Mutating a minibinder against a Phycisphaerae FeS-binding protein

The target was an FeS-binding protein from Phycisphaerae, or possibly one domain of it. Its site combined a helical surface with an exposed strand edge and the adjoining loops. All structures and binding outcomes here were predicted by computation, and none came from an assay.

Target sequence: MAAIKKRVWLTFGSKAMVETPALWRMSREYPEVMFDIRQASVTAEIGIMAVLFEGPQEDVAAALNMLQQLGVTVEPIEKSVVEG

Starting binder, 69 residues: ESKSERELAKALLRQLRGILVWLLENGDVEQMRRAVFNMPKGSIVTFRMKSPAQTRAAVRRIDRILAAN

Backbone model:
Amino acid sequence: MAAIKKRVWLTFGSKAMVETPALWRMSREYPEVMFDIRQASVTAEIGIMAVLFEGPQEDVAAALNMLQQLGVTVEPIEKSVVEG
Amino acid sequence: ESKSERELAKALLRQLRGILVWLLENGDVEQMRRAVFNMPKGSIVTFRMKSPAQTRAAVRRIDRILAAN
């Protein structure tokens, strides 16, 4: 079973979105998925995080889908290996 | 503006706090080992959670930041 590493931008489009603890709920549901917050920043009323996810491919995919279903915008970061 | 950014930054820190408390209660602090926050006035706060003790320290540090801002 291969572990993958995937970097994504997570965007929380409102304060209410941030106060819905989407990452906390995801961490409970997928305990084998590691995630490091590489950078968390805010602009105006938008919270954005660069997060590195690591774990079994199926679990990482499901964790990201759960975040999307909870209303978090998930966008891949393409600079993980080659170019940005 | 900067007040709105500060309140949102605090909300993100509260979410992190909740995660860390859960990891301490569940006994698995390895799920998250680092968090880096760019605070609105340009300061950078780095949390390292490589042990239960470091994770508890991170929670206490978050509480101090929230109380001060």

The binder's first helix laid L8, L12 and I19 across a hydrophobic surface that included target V18, L23, F35 and V42. Binder Q15 and Q31 hydrogen-bonded to the target backbone, and the binder strand from R34 to N38 paired with target I37 and A40. Each mutant was built on and compared with the reference, meaning the best design so far, initially the starting binder. All mutations were in the binder.

1. R14Y with Q15M came out far behind in the prediction. The mutant could not be placed reliably on the target, so its contacts were unknown. Binder R14 had made no steady contact, whereas Q15 had hydrogen-bonded to the backbone of target V18, A22 and L23. Methionine cannot replace those bonds, making Q15M the likelier cause, although it was not tested alone.

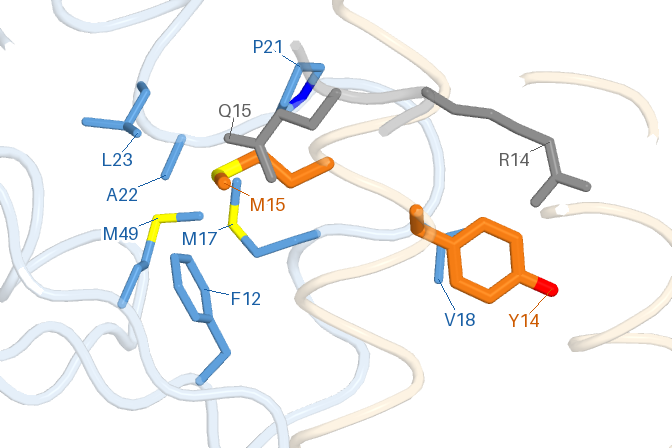
R14Y and Q15M near target V18, P21, A22 and L23, with old side chains gray, new ones orange and target residues blue. Each close-up shows one of several predicted models, with close polar atoms joined by dashes; the discussion ignores those that don't recur across predictions.

2. Q31R with M32I left computed binding about the same, and the reference stayed. Like the glutamine, arginine hydrogen-bonded to the backbone of target S27, Y30 and V33, and it added a bond to P31. Isoleucine took over methionine's contacts with target F35 and I37. Both replacements appeared to preserve the original roles of hydrogen-bond donor and hydrophobic filler.

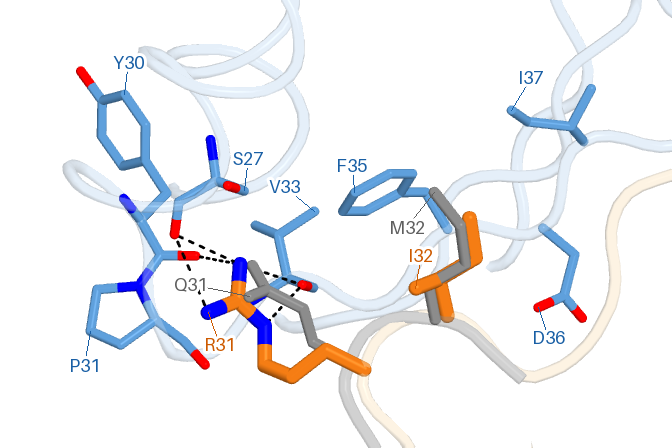
Q31R and M32I beside target S27, Y30, P31, V33, F35 and I37.

3. With M32N and N38F, computed binding went down sharply, and no dependable complex emerged. Binder M32 had rested against target F35 and I37, while N38 had hydrogen-bonded to target S41. Either a polar amide on a hydrophobic patch or a bulky ring in place of a hydrogen-bonding group could have been responsible.

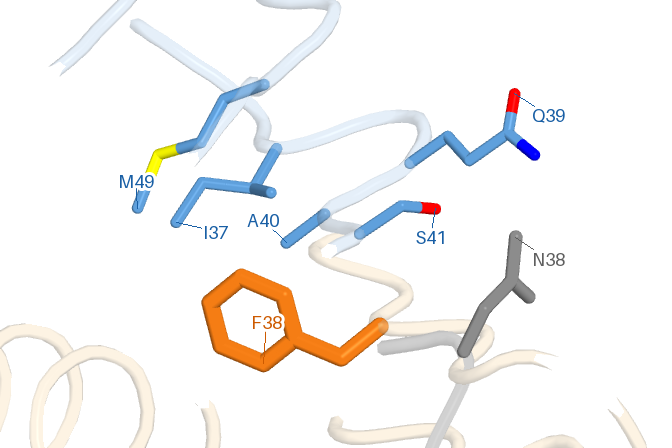
N38F laid onto the reference pose, near target Q39, A40 and S41.

4. G18D with Q31D was computed to be highly unfavorable, and the binding mode became uncertain. Binder G18 had only grazed target W24, but Q31 had bonded to the backbone of target S27, Y30 and V33. Aspartate cannot donate hydrogen bonds to backbone carbonyls as glutamine and arginine can, which may explain the loss, though G18D could have contributed.

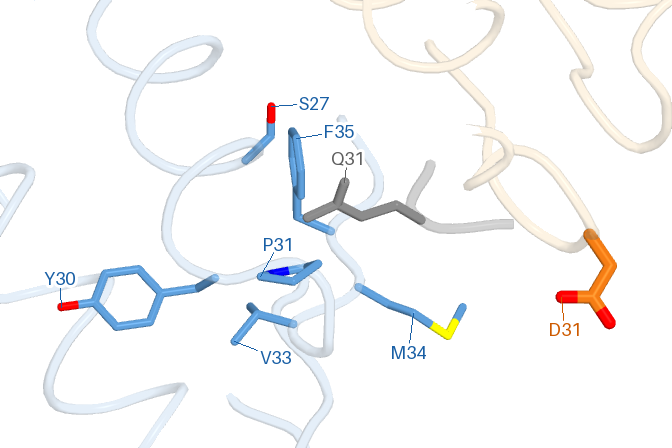
Q31D laid onto the reference pose, near target S27, Y30, V33 and F35.

5. A9M alone was expected to hurt binding greatly. The alanine had sat against target V42, and the mutant gave no trustworthy arrangement to compare with it. The longer side chain may have been hard to accommodate in this particular binder, but the contacts did not establish why.

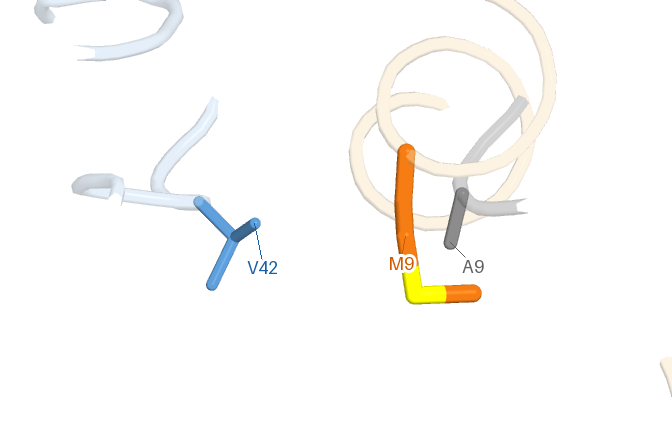
A9M next to target V42.

6. E5Q with R33K fell far behind the reference in the prediction, without a well-defined bound position. Binder E5 had touched target V42, T43 and A44 and hydrogen-bonded to the A44 backbone. Binder R33 had lain against target M34 and made a backbone hydrogen bond to D36. Both mutations were conservative, and their effects could not be separated.

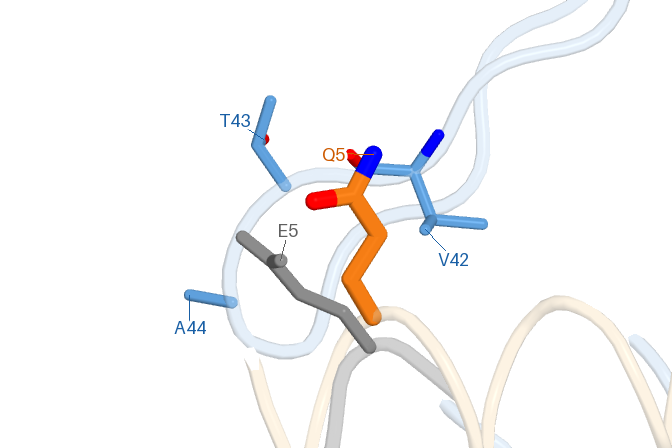
E5Q laid onto the reference pose, beside target V42, T43 and A44.

7. W22D improved the modelled interface greatly and became the reference. Tryptophan had leaned on target R28, while aspartate contacted both W24 and R28. A small acidic side chain plausibly suited that arginine better than a large ring did. Elsewhere, binder S4 and A11 gained contacts with target E45 and K15, respectively, while binder L12 lost target M49 and N38 lost its hydrogen bond to target S41.

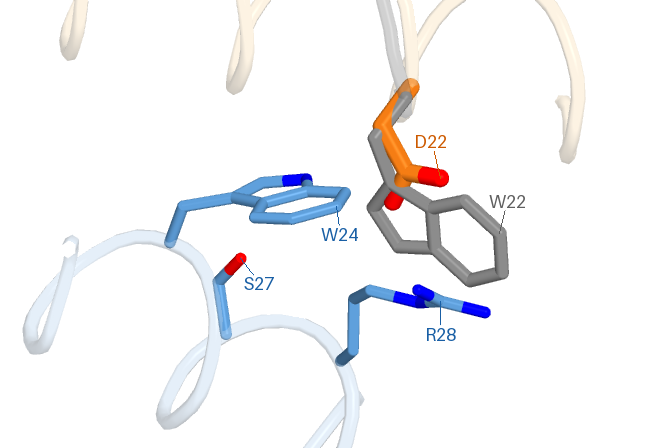
W22D beside target W24, S27 and R28.

8. S4A with G18M came out ahead in the prediction, and both were carried forward. Position 4 touched target E45 as either serine or alanine. Methionine at position 18 reached target P21 and W24, where glycine had hardly made contact. This added hydrophobic coverage was the more visible change, although neither mutation was isolated.

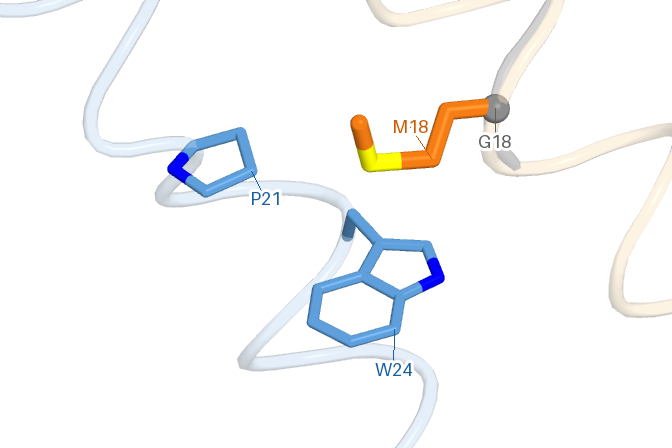
G18M beside target P21 and W24.

9. With A9M and D28R, computed binding went up, and this mutant became the reference. Binder A9 had by now only brushed target V42, whereas M9 lay against both S41 and V42. Position 28 stayed peripheral, with faint contact to target P31 before and to S27, R28 and P31 afterward. A9M had been strongly unfavorable in the prediction for mutant 5, so its effect apparently depended on the intervening mutations or on D28R.

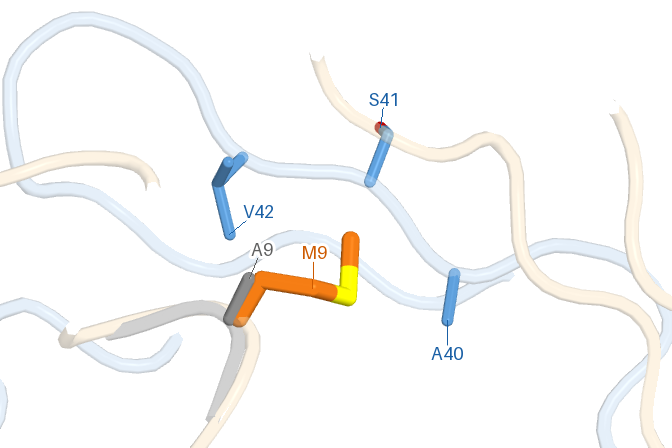
A9M near target A40, S41 and V42.

10. A11D with Q31Y made the modelled interface deteriorate severely. Tyrosine kept the main-chain pairing with target F35 but lost the hydrogen bonds to S27, Y30 and V33, probably because its rigid ring could not reach the same groups. Aspartate at position 11 retained target V18 but lost K15 and E19, the latter possibly through charge repulsion. Binder Q15 also lost its bond to target V18.

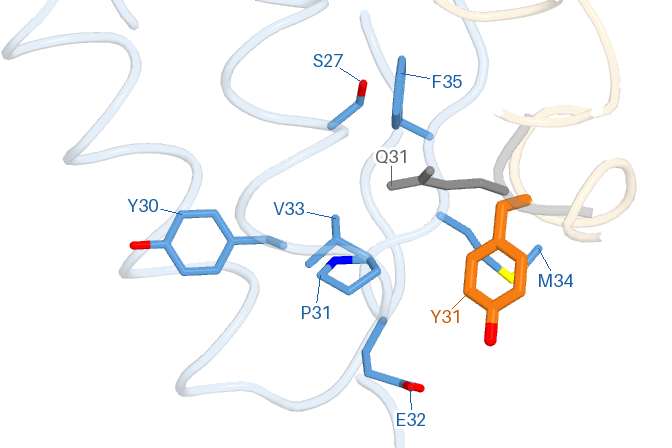
Q31Y among target S27, Y30, P31, E32, V33, M34 and F35.

11. N38D made little difference to predicted binding and was not kept. Aspartate preserved the main-chain bond with target A40 and added contact and a hydrogen bond with Q39. An extra polar bond at this end of the strand evidently brought no clear computed gain.

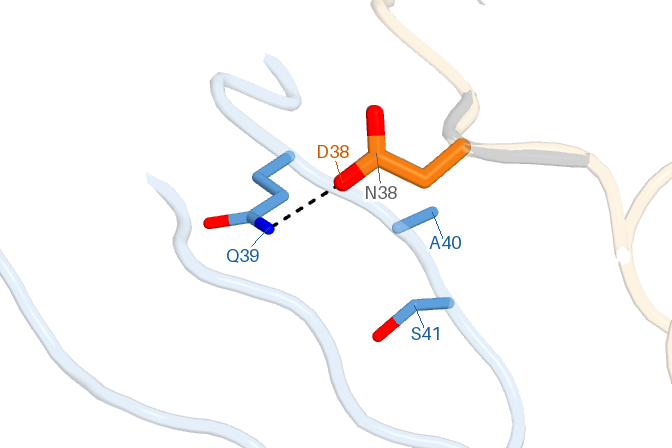
N38D beside target Q39, A40 and S41.

12. A35R with V36F sent computed binding down steeply. Alanine had fitted against target I37, which arginine scarcely reached. Phenylalanine still touched target R38 and paired with I37, but lost valine's main-chain bond to A40. Binder R33 also lost its salt bridge with target D36. Added bulk at one or both positions probably disturbed the strand pairing.

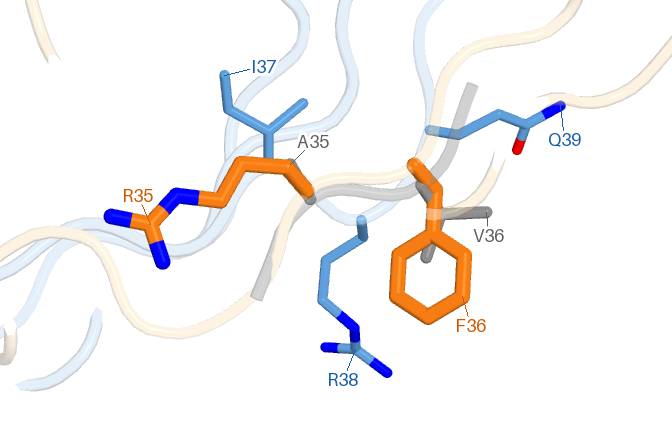
A35R and V36F along target I37, R38 and Q39.

13. E30S was computed to be roughly neutral, so the reference stood. Glutamate and serine each made only glancing contact with target M34, consistent with a loop position that contributed little to the interface.

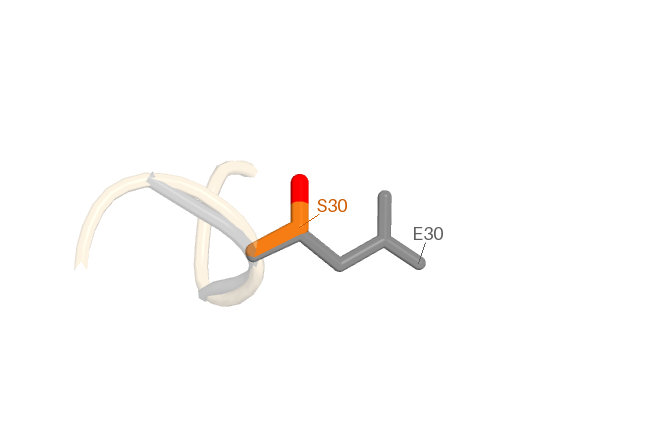
E30S, with no target residue close enough to be drawn.

14. V36T came out about level in the prediction and was not adopted. Threonine lost valine's contact with target R38 but held the main-chain bonds to I37 and A40. Together with mutant 12, this suggested that intact pairing mattered more here than side-chain contact.

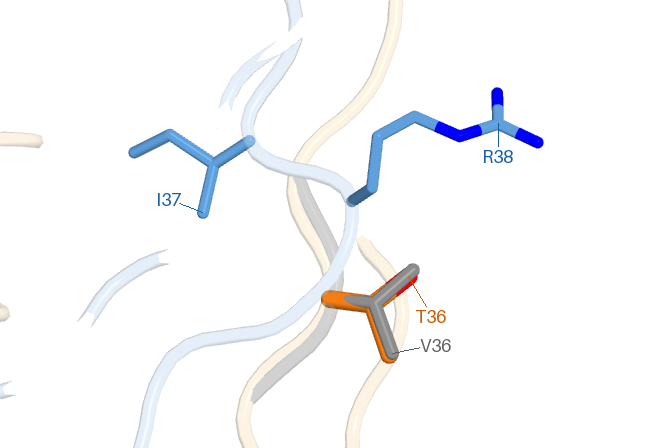
V36T beside target I37 and R38.

15. R33K left predicted binding essentially unchanged, and arginine was retained. Lysine kept the backbone hydrogen bond to target D36 but gave up the salt bridges with D36 and E54, which therefore seemed dispensable. This cast suspicion on E5Q in mutant 6, although the reference had changed since then.

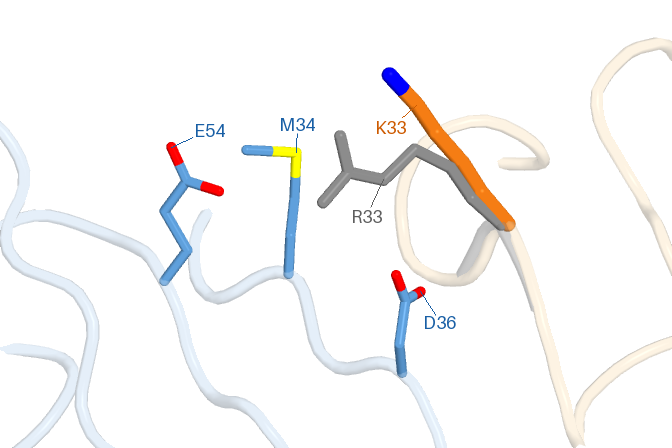
R33K near target M34, D36 and E54.

16. R34S with V36T was expected neither to help nor to hurt, and was set aside. Serine removed a positive charge near target R38, while threonine again lost contact with that residue. The backbone bonds to target D36, I37 and A40 all survived. Since V36T alone had been neutral, relieving the charge repulsion apparently offered little.

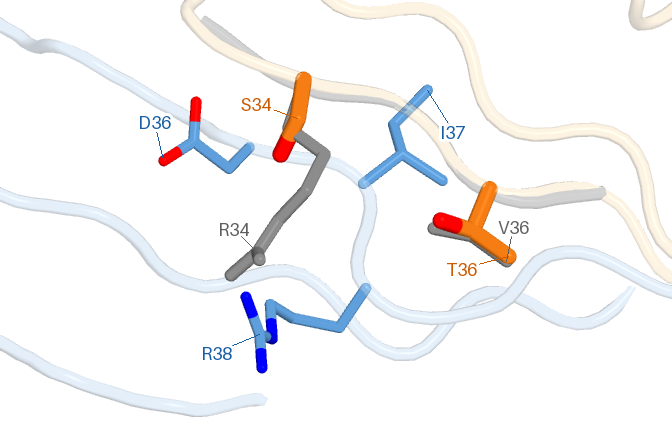
R34S and V36T along target D36, I37 and R38.

17. E5N with F37K was computed to be strongly unfavorable, and the binder shifted on the target. Position 5 moved from target V42 to A44. Phenylalanine had rested on target A40, whereas lysine only skimmed Q39. Binder A4 lost target E45, and binder L8 lost target K15 and V18. Either mutation could have loosened the seating of the helix.

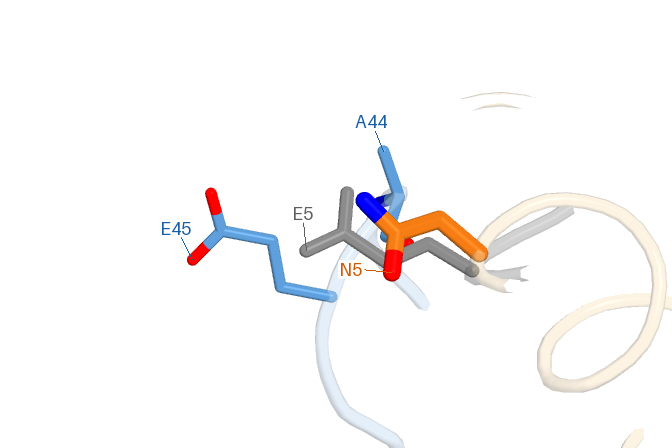
E5N near target A44 and E45, with the old binder laid onto the new pose.

The best design overall was mutant 9, which carried S4A, A9M, G18M, W22D and D28R. It came out far ahead of the start in the prediction, with a confidently modelled interface in which binder D22 formed a salt bridge with target R28.

Final binder: ESKAERELMKALLRQLRMILVDLLENGRVEQMRRAVFNMPKGSIVTFRMKSPAQTRAAVRRIDRILAAN

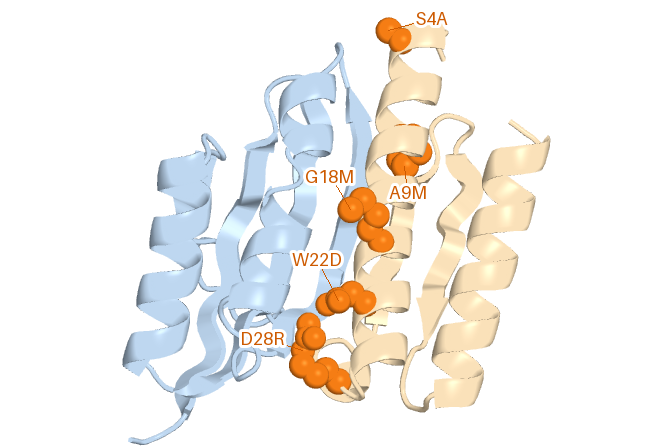
The whole final complex, with the target pale blue, the binder pale orange and side chains that differ from the start as orange spheres.

The predictions favored a helix covering the target's hydrophobic surface, with binder L8, L12 and I19 at its center, though these were never varied. The clearest single gain came from aspartate at position 22, facing target R28. Methionines at position 18, against target P21 and W24, and position 9, against target S41 and V42, each belonged to a favorable pair, but M9 was unfavorable alone in the starting binder. The target's exposed backbone appeared to call for hydrogen-bond donors: glutamine at binder position 15 and glutamine or arginine at 31. Methionine or isoleucine at 32 suited target F35 and I37.

Along the target's strand edge, the predictions favored unbroken backbone pairing, with a small residue at binder position 35, valine or threonine at 36 and phenylalanine retained at 37. Positions 30, 33, 34 and 38 tolerated some polar replacements. The changes to avoid, all inferred from paired mutations, were removing the donors at 15 or 31, crowding 35 and 36, putting polar residues at 32 or 37, placing aspartate at 11 or 18 or a ring at 38, and replacing the glutamate at 5.